Designing an antibody Fv against a sigma factor-like helix-turn-helix DNA-binding protein from Acetobacteraceae

Target sequence: MTDNIPMITTPETVVASPYRNVKIAEKRRKGATYKQLADEFSISKERVRQIIARQERIRKQFLERINAPLRHVT

Starting design: VH: QVQLQQPGADLVRPGVSVKLSCKASGYNLFNAIINWVKQRPGQGLEWIGMIVPDYDFTRLSQKFKDKATLTVDKSSSTAYMQLSSPTSEDSAVYYCARGDVEDISMEYWGQGTLVTVSA VL: DIVLTQSPASLTVSLGQRATISCRASKSLIWKGNNYLEWYQQKPGQPPKLLIYRASNLQSGIPARFSGSGSRTDFTLTINPVEADDVATYYCQQDRTGLDTFGGGTKLEIK

Folding the sequences together gives this model.
Amino acid sequence: MTDNIPMITTPETVVASPYRNVKIAEKRRKGATYKQLADEFSISKERVRQIIARQERIRKQFLERINAPLRHVT
Amino acid sequence: QVQLQQPGADLVRPGVSVKLSCKASGYNLFNAIINWVKQRPGQGLEWIGMIVPDYDFTRLSQKFKDKATLTVDKSSSTAYMQLSSPTSEDSAVYYCARGDVEDISMEYWGQGTLVTVSA
Amino acid sequence: DIVLTQSPASLTVSLGQRATISCRASKSLIWKGNNYLEWYQQKPGQPPKLLIYRASNLQSGIPARFSGSGSRTDFTLTINPVEADDVATYYCQQDRTGLDTFGGGTKLEIK
Repeated sequence: MTDNIPMITTPETVVASPYRNVKIAEKRRKGATYKQLADEFSISKERVRQIIARQERIRKQFLERINAPLRHVT
Repeated sequence: QVQLQQPGADLVRPGVSVKLSCKASGYNLFNAIINWVKQRPGQGLEWIGMIVPDYDFTRLSQKFKDKATLTVDKSSSTAYMQLSSPTSEDSAVYYCARGDVEDISMEYWGQGTLVTVSA
Repeated sequence: DIVLTQSPASLTVSLGQRATISCRASKSLIWKGNNYLEWYQQKPGQPPKLLIYRASNLQSGIPARFSGSGSRTDFTLTINPVEADDVATYYCQQDRTGLDTFGGGTKLEIK
């Protein structure tokens, strides 16, 4: 048993919950507000914003790459 | 830690559609790209297509667009590939392989399902 | 579709020597400074195993005697020194376009 949880808010929602972060982004795309997500997942609205921003950047980069025009090789 | 579980073999009658499964464990399908790859006996690797569950996105190679259908059941962390109207040309080992949307490369592979299409 | 042409189709080397396998792409594989080309090893009865990703990055757990080089359209897998465990077929693969393709494979044998 560990009672040594830090006195400050830990970043465990960023490090320990990769599946949660994807779910947050999915619910956002389906219309959830930052407040709704913060309440549901028990994290701050700012942390929700950061999670969503990273997940949307990853998604954009993936889609941008596979739709980018190719230069002909001569 | 990540494992992709595929049935070892499937005996299929010509013309009868078959649905191959690929069950993920360790990490579920979050951020996953699930690829399907065909290999006929003694032959090279052929990419069939991919499904990205989080983006509701699929893409198939032109050769397989009328042969294969890719689906996923997120609740069971299982990806599927259905082969329509199998012929002897479809007899092969079929692999599923997982990358993720950031790194892309196929780091994890199932052991493959040997599909045999017999008379 | 991007065609990947591997050469040679088969290669026989002595233990301790260098093996060099070439992969040539019909179109550039560069996107934002990265080359989207992978190398895989496949032994009979086994799935492929990732060796090198993004042309030159060694996958975790792969011995340092495997290395990848090249850019744009011309890529090389080097095995130095070759060991008995390296008898396998090697494939290049591109994922630049989201319509992935494999090279035809190179079978490595030890004499």

The site is mostly helical, with one stretch running from target Tyr19 to Lys30 and another from Arg54 to Asn67, followed by a loop containing Leu70. It mixes charged side chains with nonpolar ones such as Val22, Ile58, Phe62 and Ile66. HC and LC mark the antibody's heavy and light chains, each numbered sequentially, and residues without either label belong to the target.

All structures and outcomes here are computed, not measured. Each variant is made from the best design so far and compared with it.

1. What happens when the starting design receives HC Y55E and HC R59E, both in CDR-H2? Prediction: computed binding goes down. HC Tyr55 originally lies against target Arg59 and Phe62. Glutamate forms a salt bridge with that arginine and touches Leu63, but gives up Phe62. HC Glu59 loses the arginine's packing and backbone hydrogen bond at Ile66, and the pose shifts. The new charge pair apparently cannot offset these losses, and neither mutation is kept.

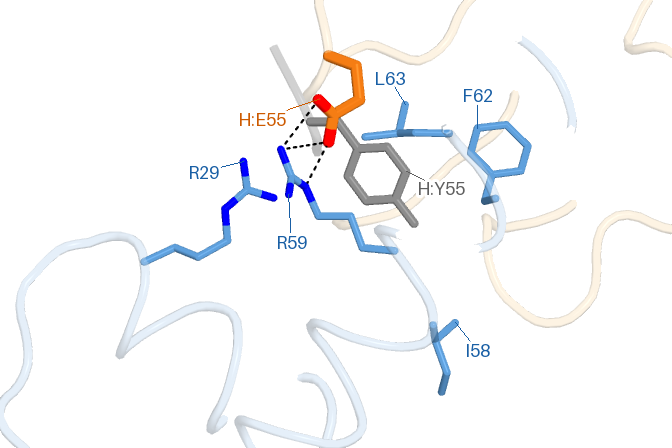
HC Y55E near target Arg59, Phe62 and Leu63, with the old side chain gray, the new one orange and target residues blue. In every panel, a dashed line is a polar contact in that particular model; the text counts only contacts that most of the models share.

2. How does HC Y55D fare alongside LC K32N in CDR-L1? Prediction: this is a far poorer predicted binder. The mutations remove the ring that rests on target Arg59 and Phe62 and the lysine that pairs with Glu64. The complex cannot be modelled reliably, so the new contacts are unknown and the blame cannot be divided.

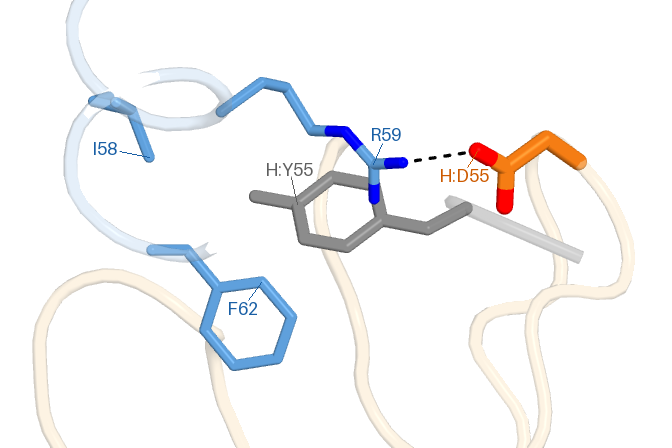
HC Y55D with target Ile58, Arg59 and Phe62.

3. What follows from HC F30L in CDR-H1 together with HC F57G in CDR-H2? Prediction: the variant ranks worse. HC Leu30 keeps the phenylalanine's contact with Val22 but trades Tyr19 for Pro18. Glycine has no side chain to replace the packing of HC Phe57 on Ile66. The pose moves, and HC Met50 and HC Ile104 leave Phe62 while HC Val101 reaches it. Thinner coverage of this helix may explain the drop.

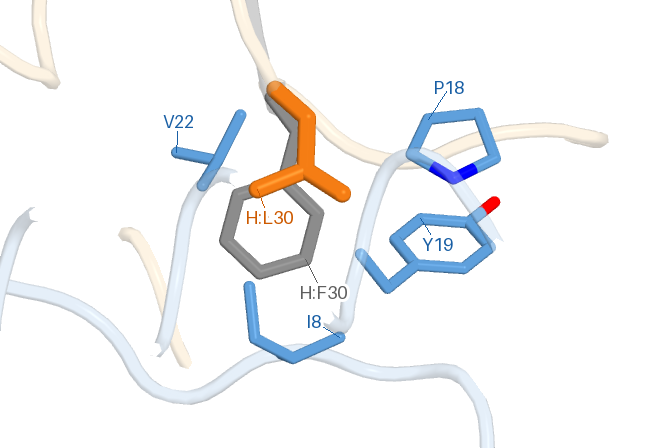
HC F30L with target Pro18, Tyr19 and Val22, the old binder overlaid on the new pose.

4. What is the effect of HC R59H with LC K27M in CDR-L1? Prediction: predicted binding is essentially unchanged. The shorter histidine only grazes Ile66 and loses the hydrogen bond to its backbone. LC Met27 rests on Leu70 as the lysine does, which suggests that this contact needs carbon atoms more than charge. The starting design remains the best so far.

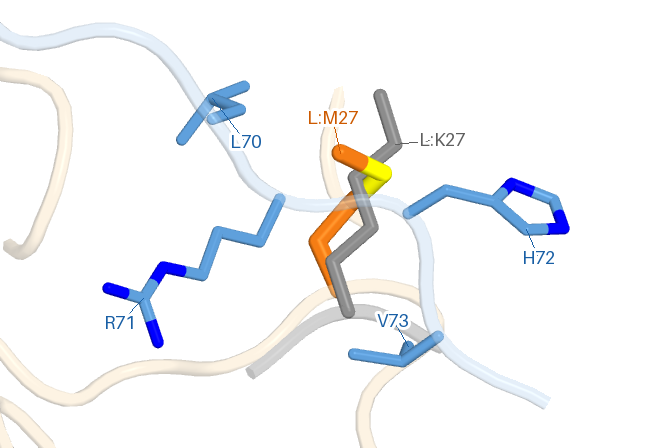
LC K27M beside target Leu70, Arg71, His72 and Val73.

5. How does the design respond to HC D54S in CDR-H2 and HC I104M in CDR-H3? Prediction: predicted binding is improved. HC Ser54 gives up the aspartate's contact with Val22 but retains the backbone hydrogen bond to Arg29. HC Met104 keeps the isoleucine's contacts with Phe62 and Arg65 and adds Ile66. A longer, flexible nonpolar side chain plausibly fits this surface better, although the serine may also contribute. Both mutations are carried forward.

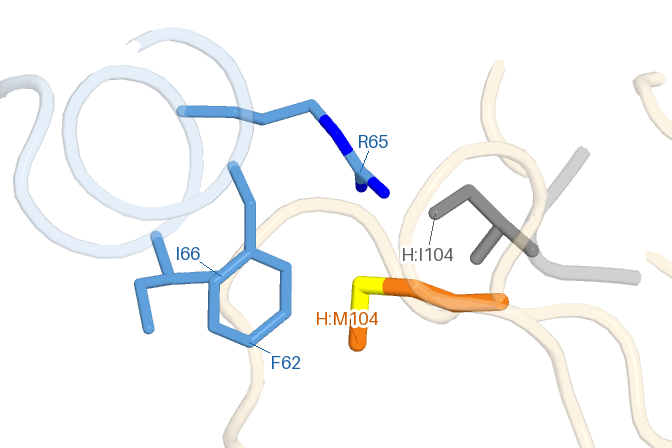
HC I104M with target Phe62, Arg65 and Ile66.

6. What comes of pairing HC F57G with HC R59L? Prediction: the variant ranks about the same. In the best design so far, HC Phe57 covers Phe62, Leu63 and Ile66, and HC Arg59 hydrogen-bonds to Ile66 and Asn67. These contacts disappear as the pose shifts and HC Leu59 settles on Ala68. The backbones of HC Asp56 and HC Thr58 now bond to those of Val73 and Arg71, while the LC loses contacts with Leu70. One arrangement seems to substitute for another, and the pair is not kept.

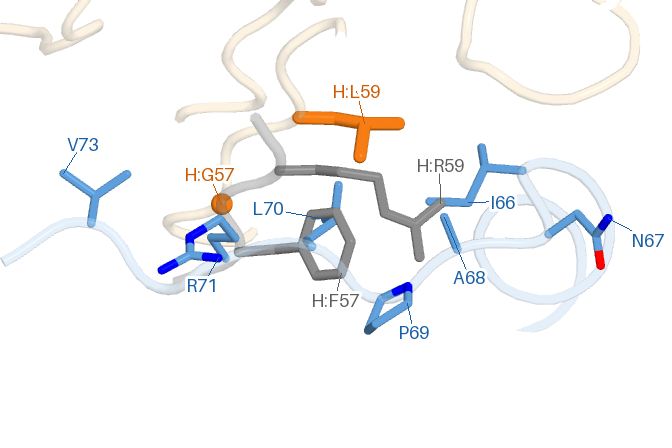
HC F57G and HC R59L with the target stretch from Ile66 to Val73.

7. What do HC F30D and LC W31Y, in CDR-H1 and CDR-L1, do together? Prediction: computed binding holds roughly steady. HC Asp30 still touches Tyr19 and Val22 and adds hydrogen bonds to the target backbone at Pro18, Arg20, Asn21 and Val22. LC Tyr31 keeps the tryptophan's contact with Arg65 and touches Ala68 instead of Glu64. Elsewhere, the hydrogen bond from HC Ser54 to Arg29 and the salt bridge from HC Lys74 to Glu26 are lost, perhaps cancelling the gains.

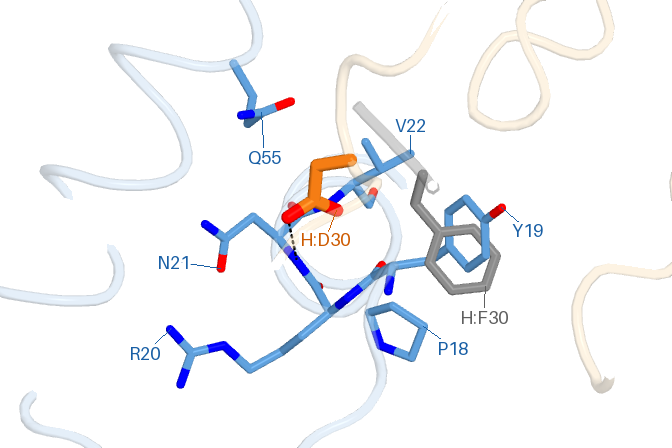
HC F30D with target Pro18 to Val22 and Gln55, the old binder overlaid on the new pose.

8. Where does HC F30Q combined with LC G98L in CDR-L3 rank? Prediction: it ranks worse. The glutamine exchanges packing on Tyr19 and Val22 for packing on Pro18 and Asn21, with hydrogen bonds to the nearby backbone. LC Leu98 presses on Phe62 and Ile66, where glycine only brushes Ile66. The pose shifts, taking HC Ile33 off Phe62 and HC Phe57 off Leu63. The leucine may be crowding a surface that the HC already covers.

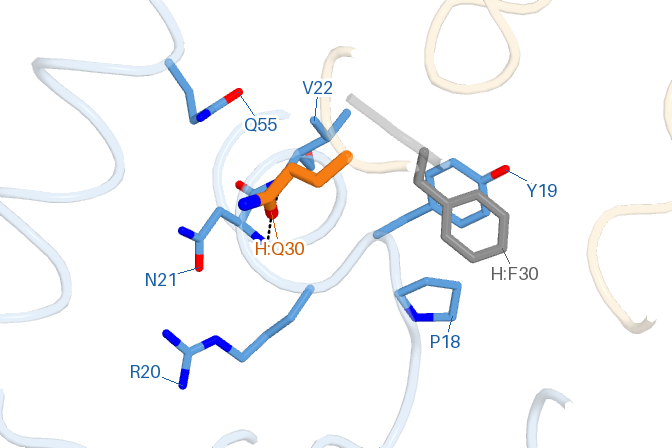
HC F30Q with target Pro18 to Val22 and Gln55, the old binder overlaid on the new pose.

9. What is the result of HC F30G with LC D100W in CDR-L3? Prediction: computed binding goes up. HC Gly30 makes only slight contact with Tyr19 and Val22, and neither residue at LC position 100 touches the target consistently, so direct contacts do not explain the gain. New hydrogen bonds appear elsewhere, from HC Asn31 to Gln55, LC Tyr36 to Arg65, and the LC Gly98 backbone to that of Ile66. The loops may be settling more favorably, through either mutation or both. This becomes the best design so far.

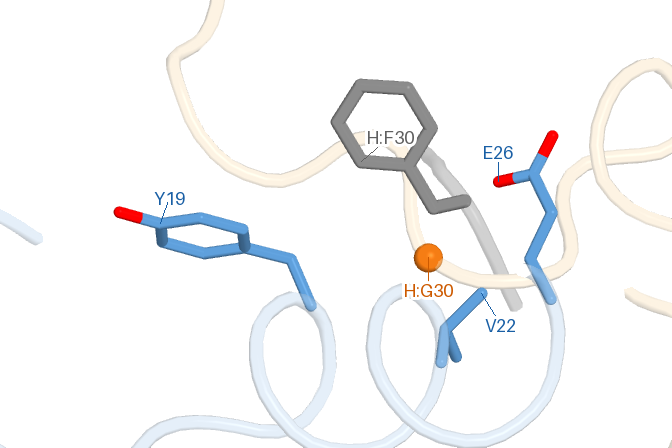
HC F30G with target Tyr19, Val22 and Glu26.

10. How do HC Y55S and the CDR-H3 mutation HC E102L affect the design? Prediction: predicted binding is reduced. HC Tyr55 now lies against target Arg29, Arg59 and Phe62, and the small serine holds none of them. HC Leu102 keeps the glutamate's contact with Ile58 and adds Gln61. The pose shifts and HC Asn31 loses its bond to Gln55. Removing the tyrosine's broad contact is a likely cost.

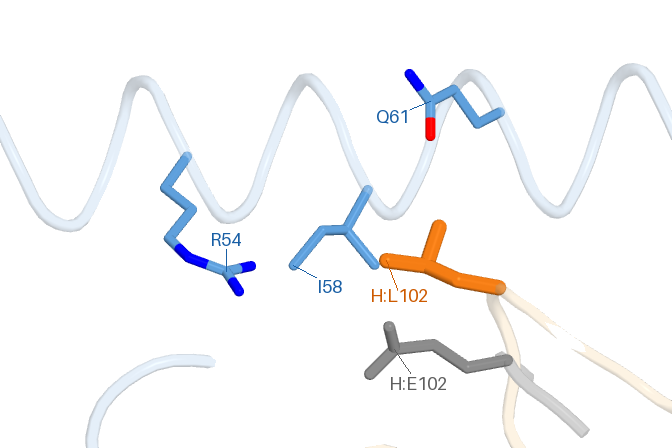
HC E102L with target Arg54, Ile58 and Gln61.

11. What happens with HC Y55D and the CDR-L1 mutation LC Y36W? Prediction: computed binding falls sharply. HC Asp55 forms a salt bridge with target Arg59 but leaves Arg29 and Phe62. LC Trp36 still lies on Arg65, without the tyrosine's hydrogen bond, and HC Met104 loses Ile66. As in variant 1, pairing an acid with this arginine seems a poor exchange for the ring, though the LC mutation may share the blame.

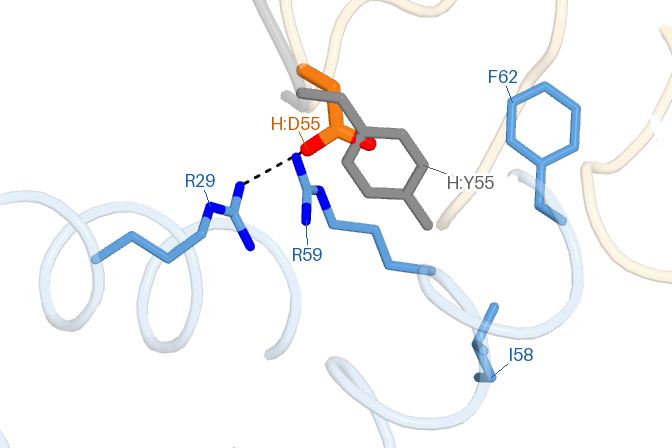
HC Y55D with target Arg29, Ile58, Arg59 and Phe62.

12. What about HC Y55M together with HC E102L? Prediction: the result is a poorer predicted binder. Methionine preserves the packing on target Arg59 and Phe62 but not on Arg29, while HC Leu102 stays on Ile58. The contacts of HC Asn31 with Gln55 and HC Met104 with Ile66 also go. Nonpolar bulk alone may not replace the tyrosine, but HC E102L is present both here and in variant 10, so its part is unresolved.

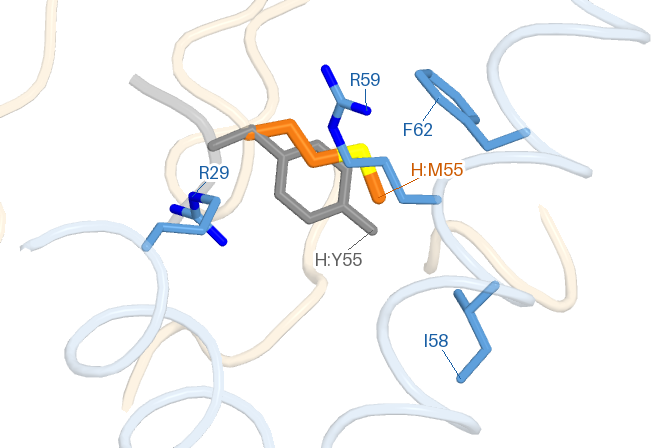
HC Y55M with target Arg29, Ile58, Arg59 and Phe62.

13. How does HC Y27N in CDR-H1 perform with LC G98N? Prediction: the ranking hardly moves. HC Tyr27 only skims Ile5 and Tyr19, so probably little is lost when asparagine makes no lasting contact. LC Asn98 loses the glycine's backbone hydrogen bond to Ile66. LC Trp100 reaches Ile66 as HC Met104 leaves it, which may compensate. Neither mutation is kept.

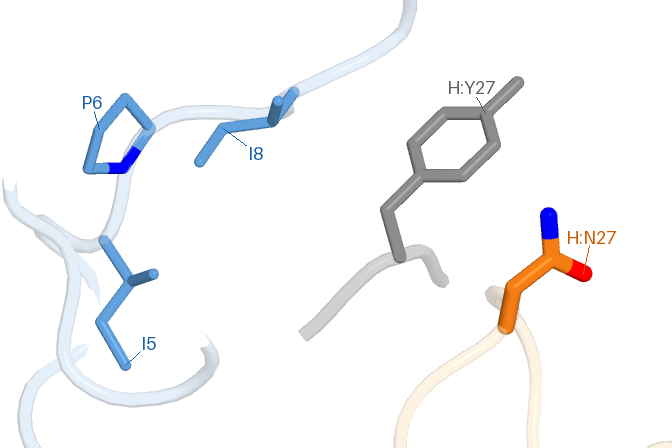
HC Y27N with target Ile5, Pro6 and Ile8.

14. What is the outcome of HC Y27L plus HC Y55F? Prediction: predicted binding is reduced. HC Leu27 loses the tyrosine's faint contacts. HC Phe55 retains target Arg59 and Phe62 but touches Ile58 instead of Arg29, and HC Asn31 leaves Val22. Since variant 13 tolerates a replacement at HC position 27, suspicion falls on the missing hydroxyl at position 55, which may help hold the ring against Arg29. That mutation is not tested alone, however.

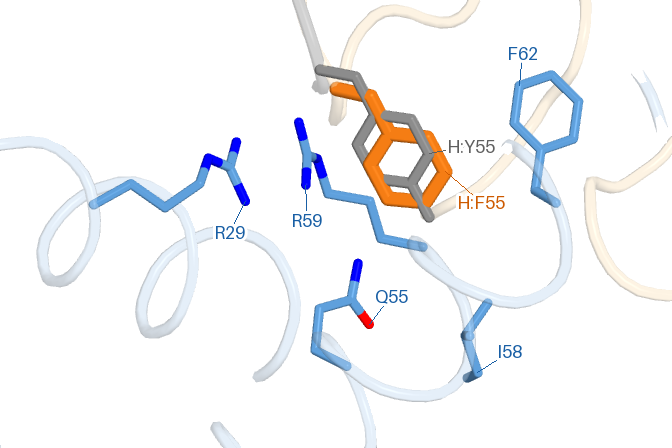
HC Y55F with target Arg29, Gln55, Ile58, Arg59 and Phe62.

15. What do HC N28F in CDR-H1 and HC E102V produce? Prediction: predicted binding is about unchanged. HC Phe28 has less contact with Tyr19 than the asparagine does, but HC Tyr27 now rests against it. HC Val102 packs on Ile58 as the glutamate does, suggesting that the charge is dispensable here. The pair is not kept.

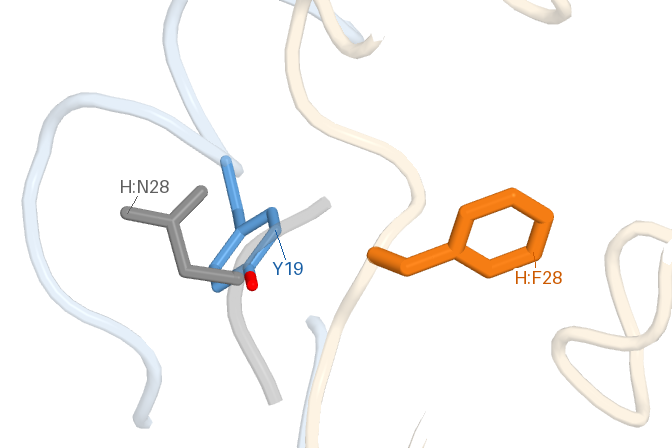
HC N28F with target Tyr19, the old binder overlaid on the new pose.

The best design overall is variant 9, carrying HC F30G, HC D54S, HC I104M and LC D100W. It ranks far better than the starting design, and its interface is predicted with moderate confidence.

Final design: VH: QVQLQQPGADLVRPGVSVKLSCKASGYNLGNAIINWVKQRPGQGLEWIGMIVPSYDFTRLSQKFKDKATLTVDKSSSTAYMQLSSPTSEDSAVYYCARGDVEDMSMEYWGQGTLVTVSA VL: DIVLTQSPASLTVSLGQRATISCRASKSLIWKGNNYLEWYQQKPGQPPKLLIYRASNLQSGIPARFSGSGSRTDFTLTINPVEADDVATYYCQQDRTGLWTFGGGTKLEIK

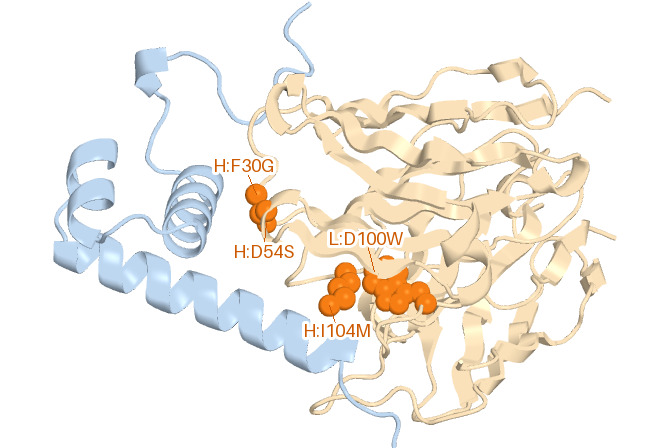
The whole final complex, with the target pale blue, the binder pale orange and side chains that differ from the start shown as orange spheres.

For this target, the predictions favor nonpolar coverage of Phe62 and Ile66, ringed by polar contacts. HC Ile33, Val52, Phe57, Val101 and Met104 supply that coverage, with the flexible methionine also spanning Arg65. They favor tyrosine at HC position 55, lying across target Arg29, Arg59 and Phe62, since every variant that replaces it ranks worse. Around this core, LC Tyr36 and LC Asp95 bond to Arg65, LC Lys32 pairs with Glu64, and HC Asn31 bonds to Gln55. Small residues at HC positions 30 and 54 accompany the gains, while HC positions 27, 28 and 102 and LC position 27 accept some substitutions.

The predictions argue against trading HC Tyr55 for an acid to gain a salt bridge, and against added contacts that come with displacement of the HC from Phe62. Because every variant changes two residues, these preferences remain inferences about the individual positions.